User: The target is a GYF domain-containing protein from Alphaproteobacteria, with this sequence: MSVDAGQVRTWFVKVDGRVYGPYTSPQMRGYVSEGRVADYTLVSVERDGAWKPAADVEILASWIEDSRKVSQAAAETGDPANLLVITEVRSGVGEAVASVLKRYGETVDIVPGVWLVRARTTASALRNDLSHLLDREDRLFVVDASRDRSAWFNFATEADAKVRGLWGGNEAG

The starting design is a 70-residue minibinder: SEDEDEEADRAFLEALLTVFRATRSDSTRNDLARVILAIAERRGLSGRGEYREVARLRREIIDSWFQPVS

Computed backbone of the complex, before any changes:
């Protein structure tokens, strides 16, 4: 059994300059598994202590990684998810992005820089693979839209028809 | 050029705002808001109504996630 930082009984979270807490370690682990505390979330063991991202706190980073691994394993064995990939790239790497997406599953070009892919993976894993293709000035956002049935509104008229056909199938008809 | 950079930022923001309005996931909405607001601040747009609304909705999510235990 470890007697490290994981033995701390109280945690605080800071968001937009506001401090929340105290929380117990079981509460924090729950917040990590629910996605409320993420790698970038500022945390401290003291109300007025040094704030640092959860990823820089060993036990929290461990819980974050455990949660990611569990989610990825479930995604690989479950039904495919509809993943929306939104990019703004200045490096001309759109073709490389599309190639990566096609390795995951059926991929639809919506508009330049935006794809819909149906795959057995998580947004986190897909973001990680795509990030290897991007420079610091490139932008990427990945959305797992498996629970959203009409997430698309008004991107472009022709793209909207493609999204409905791939995304909702029976409901779009 | 600076005009092309502004146009690229605007197009990216519009795409993110579209998804922000459509998603039902608070975690996704929070992550979108973080990106939207960071870009808006860099461009001096934070005072515009749509970005103020994004900030307000994000605040509501955060306050619901981290309510104090009495």

Where does it sit on the target?

Model: Binder helices 1 and 2 lie across target strands carrying the hydrophobic I86, F141 and V143, bordered by the charged E88, R139 and D148. Helix 3 reaches a second target patch, where Y20, Y23 and Y31 sit near D16, R18 and R36. Every structure and binding effect here is computed rather than measured.

User: How does W65L, in binder helix 3, fare?

Model: It is computed to be strongly unfavorable, so the starting design remains the parent sequence, the best so far and the basis for the next substitution. Like tryptophan, leucine touches target R36 and makes a backbone hydrogen bond to it, so the local contacts don't explain the drop. Elsewhere, binder F66 loses target Y23 and binder N30 loses its hydrogen bond to target Y40. An aromatic ring at 65 may help seat the helix.

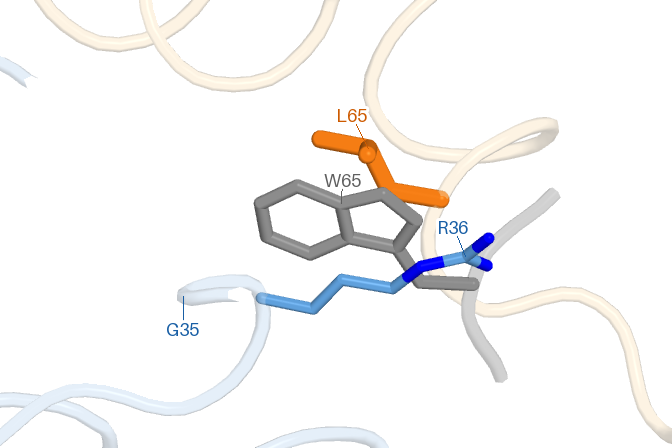
W65L beside target G35 and R36, with the old side chain gray, the new one orange and target residues blue. Throughout, dashed lines are the polar contacts of just the one model drawn; the text counts only contacts that most of the models share.

User: What about T23S, in the loop after helix 1?

Model: It is computed to be roughly neutral and is not kept. Serine preserves threonine's hydrogen bond to target D148. Both carry a hydroxyl, which suggests that threonine's extra methyl group adds little here.

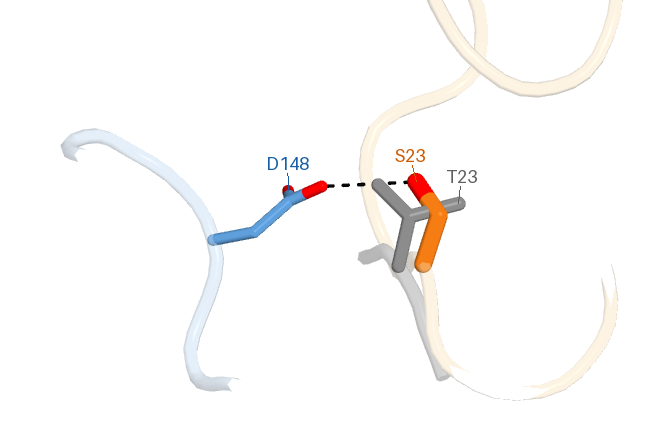
T23S beside target D148.

User: And I62W in helix 3?

Model: This design underperforms the parent sequence in silico. Isoleucine rests against target V15 and Y20. Tryptophan keeps V15 but trades Y20 for target D16, and binder R58 loses its salt bridge to that aspartate. The large ring probably fits the space less well and disturbs the neighboring charge pair.

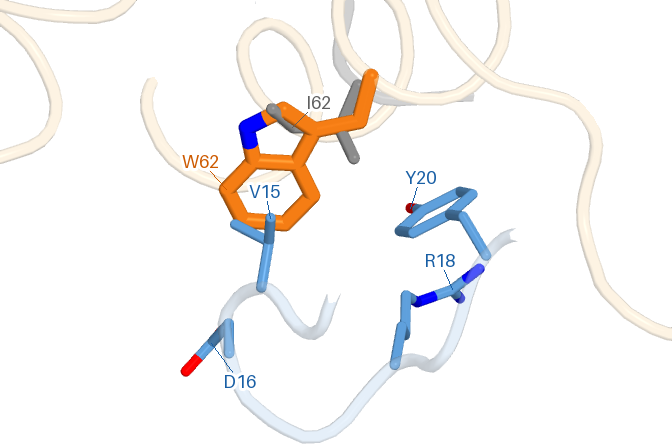
I62W with target V15, D16, R18 and Y20.

User: What does D31W do in helix 2?

Model: The substitution is computed to be unfavorable. Aspartate hydrogen-bonds to target Y40 and touches target F141, whereas tryptophan keeps only F141. In helix 1, binder L16 also loses F141, and binder D9 loses its salt bridge to target R139. Replacing a small charged group with a bulky ring seems to unsettle contacts well beyond the position itself.

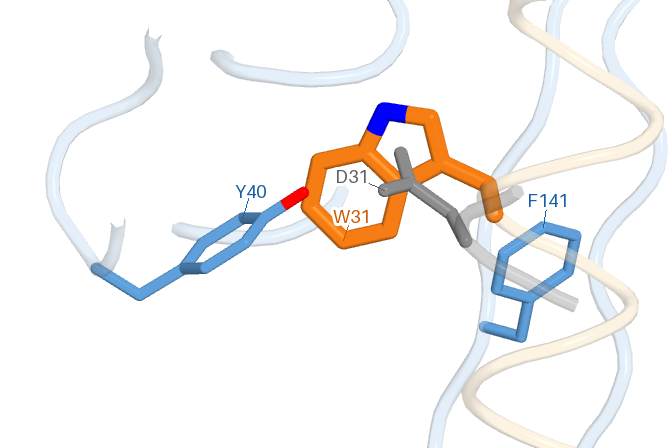
D31W with target Y40 and F141.

User: How about V35L, also in helix 2?

Model: In silico it is about level with the parent sequence, which stays unchanged. Either side chain lies against target F141, so this spot appears to tolerate a slightly larger aliphatic group. The binder's tail gains contacts with target Y20 and G21, while helix 1 gives up others.

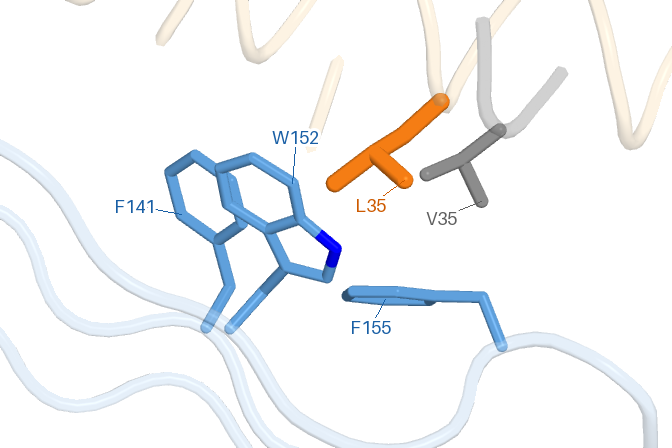
V35L near target F141, W152 and F155.

User: What happens with A15K in helix 1?

Model: It outperforms the parent sequence by a wide margin in silico and takes its place. Alanine touches target I86 and F155. Lysine lies along target I86 and V114, hydrogen-bonds to the backbone of target T87 and P112, and forms a salt bridge with target E88. The likely advantage is that both parts of lysine find partners: its hydrocarbon stem covers hydrophobic side chains, while its charged tip reaches backbone oxygens and a carboxylate.

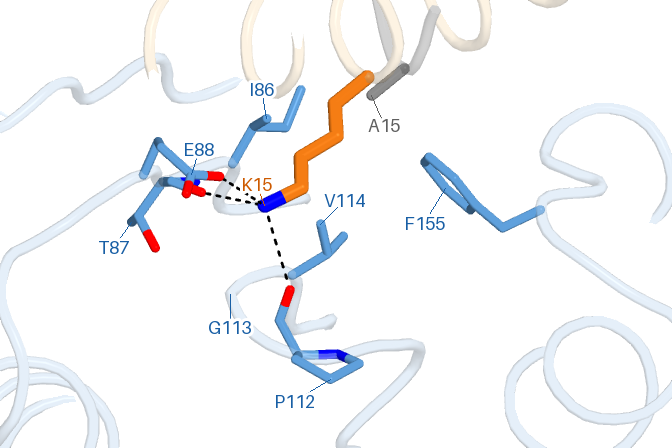
A15K among target I86, T87, E88, P112, V114 and F155.

User: And W65Y in helix 3?

Model: Tyrosine is computed to be favorable, and it joins K15 in the parent sequence. It keeps tryptophan's contact and backbone hydrogen bond with target R36, so the reason for the gain is unclear. In the binder's loop, S25 takes over hydrogen bonding to target D148 from T23 and R24. Together with the leucine result, this suggests that position 65 suits an aromatic ring, perhaps because a flat face lies well against arginine.

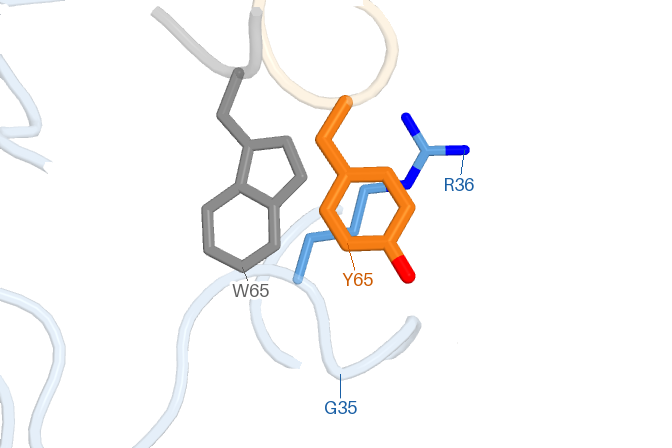
W65Y beside target G35 and R36.

User: What about L16Y in helix 1?

Model: That design underperforms badly in silico. Leucine nestles against target I86 and F141. With tyrosine, the binder cannot be placed reliably, so there are no new contacts to interpret. A larger ring with a polar tip may not fit this hydrophobic spot.

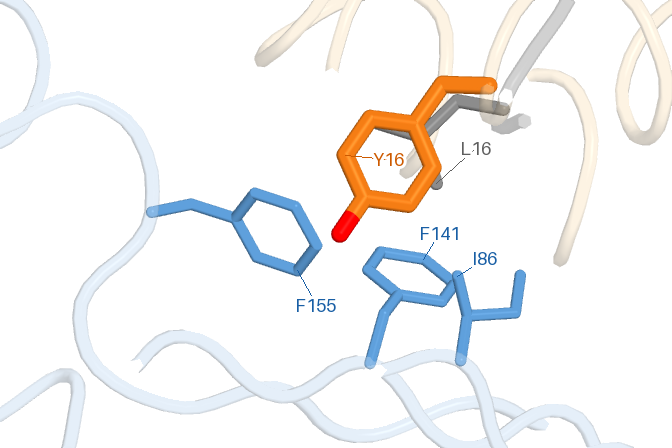
L16Y near target I86, F141 and F155.

User: How does I62P do in helix 3?

Model: It is computed to be unfavorable. Where isoleucine meets target V15 and Y20, proline only grazes Y20, and the binder shifts on the target. Proline can distort a helix, but like tryptophan here it also gives up close contact with Y20, so spanning both target residues may be what matters.

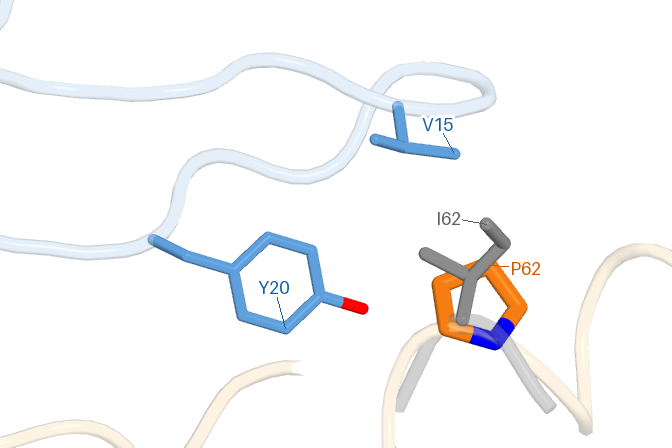
I62P with target V15 and Y20.

User: And F66V, further along that helix?

Model: Valine is computed to be highly unfavorable. Phenylalanine fills a pocket lined by target V13, Y20, Y23, Y31, R36 and V37, and makes a backbone hydrogen bond to Y23. Valine reaches only Y20 and Y23, that bond disappears, and the binder moves. The short side chain presumably leaves much of this aromatic pocket empty.

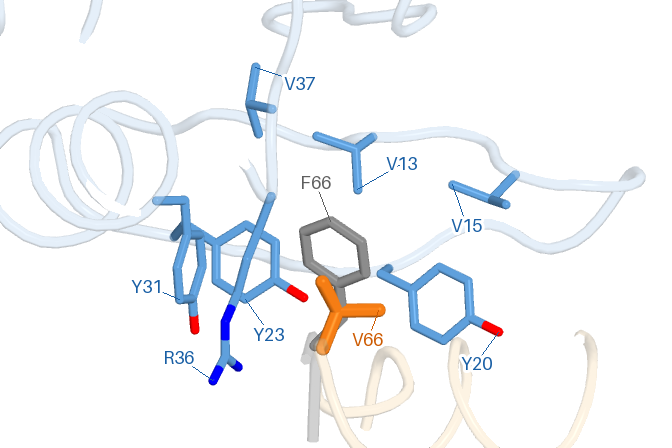
F66V among target V13, Y20, Y23, Y31, R36 and V37.

User: What does T28V do in helix 2?

Model: This design outperforms the parent sequence in silico and replaces it, carrying K15 and Y65 along. Threonine touches target V143; valine touches both V143 and target D148, although binder S25 loses its hydrogen bond to D148. Valine has nearly threonine's shape, with a methyl in place of the hydroxyl, which plausibly makes it a better neighbor for the hydrophobic V143.

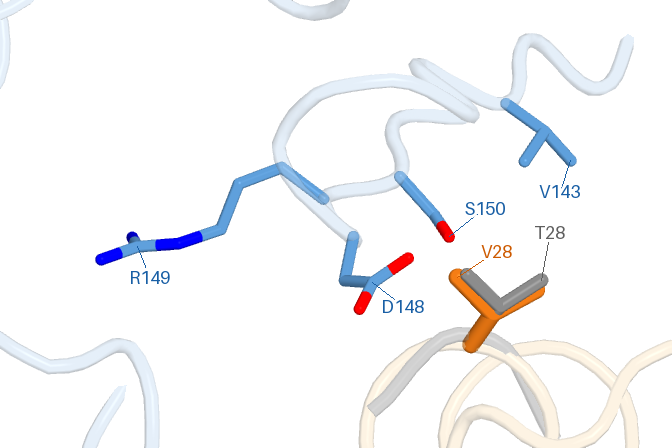
T28V with target V143, D148, R149 and S150.

User: How about R59Q in helix 3?

Model: It underperforms in silico. In the current parent sequence, arginine has no consistent target partner, while glutamine touches target R18 and hydrogen-bonds to target Y20. Those gains don't explain the result. The cost may lie in helix 1, where binder K15 loses target I86 and binder V19 loses target L84.

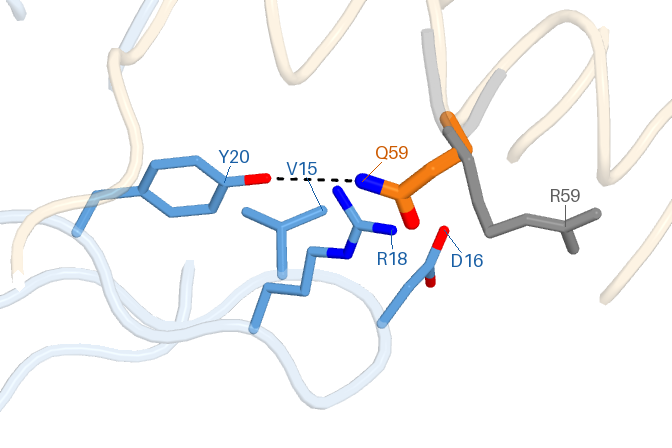
R59Q near target V15, D16, R18 and Y20.

User: And R58F next to it?

Model: This substitution is computed to be unfavorable. Arginine forms a salt bridge with target D16. Phenylalanine instead leans against target V15, D16 and W167, and binder F66 loses its backbone hydrogen bond to target Y23. The added nonpolar contact apparently does not repay the lost polar interactions.

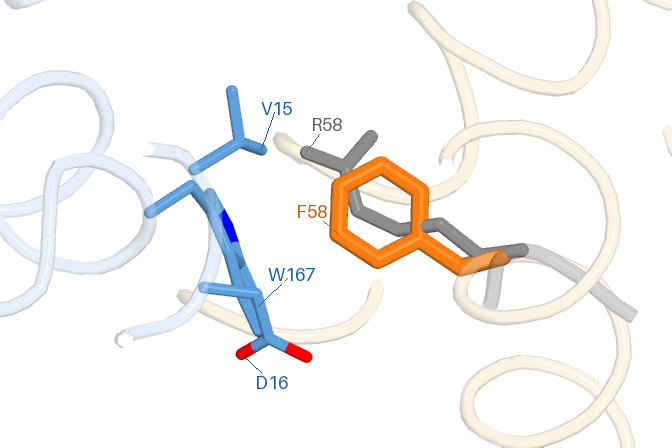
R58F with target V15, D16 and W167.

User: What happens with D31N in helix 2?

Model: The design underperforms the parent sequence by a large margin in silico. Aspartate now sits against target S150 and W152, whereas asparagine lies against target F141 and V143. Binder S27 and V28 lose their contacts with target D148, and binder K15 loses target I86. Since both a similarly sized amide and a bulky tryptophan fall short, the negative charge may help position helix 2, though no salt bridge shows why.

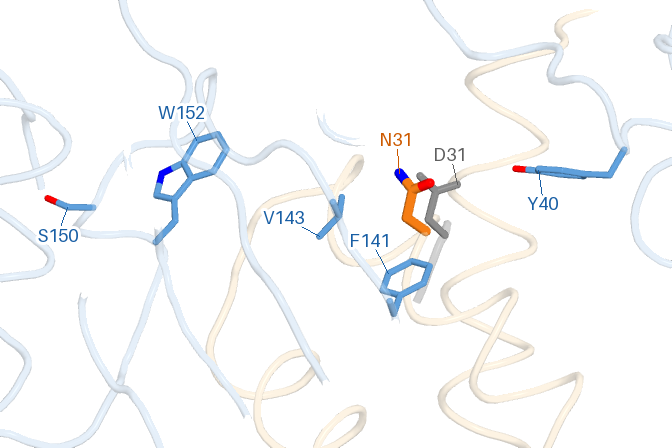
D31N among target Y40, F141, V143, S150 and W152.

User: What about S27R in the same helix?

Model: It makes little difference in silico, so serine stays. Serine hydrogen-bonds to the backbone of target D148. Arginine instead bonds to the backbone of target E34 and touches both E34 and target R149. Repulsion from the positively charged R149 may offset what it gains.

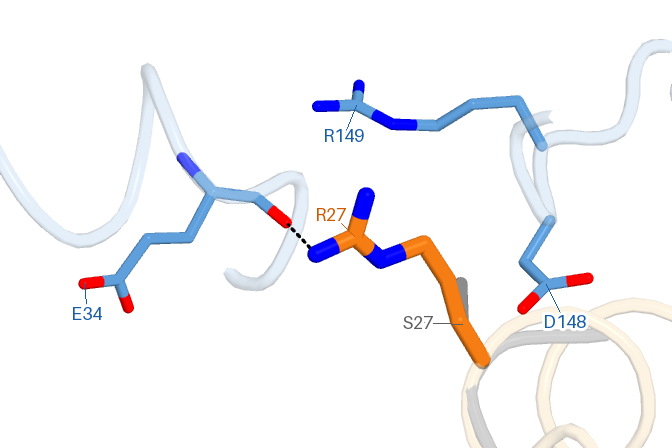
S27R with target E34, D148 and R149.

User: Which design is best overall?

Model: The one combining A15K, T28V and W65Y. It far outperforms the starting design in silico, and its interface is predicted with confidence. Its sequence is: SEDEDEEADRAFLEKLLTVFRATRSDSVRNDLARVILAIAERRGLSGRGEYREVARLRREIIDSYFQPVS

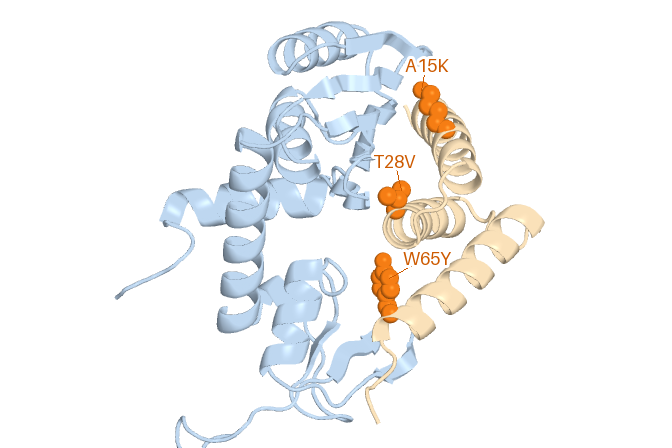
The final complex, with the target pale blue, the binder pale orange and the side chains changed by A15K, T28V and W65Y as orange spheres.

User: What does this target want from a binder?

Model: On the target's strands, the predictions favor a hydrophobic face: binder F12, L16, V19, V28, L32 and V35 cover the surface around target I86, F141 and V143. At its edge they favor lysine at binder position 15, reaching target E88 and nearby backbone, and aspartate at 31. Binder D5 and D9 pair with target R139, though no substitution tests them.

In helix 3, they favor phenylalanine at 66 for the tyrosine-lined pocket, isoleucine at 62 across target V15 and Y20, tyrosine at 65 against target R36, and arginine at 58 opposite target D16. Binder positions 23, 27 and 35 tolerate the substitutions tried.

The predictions argue against tyrosine at 16, tryptophan or proline at 62, smaller aliphatic residues at 65 or 66, and the neutral replacements tried at 31, 58 and 59, even when these make new contacts.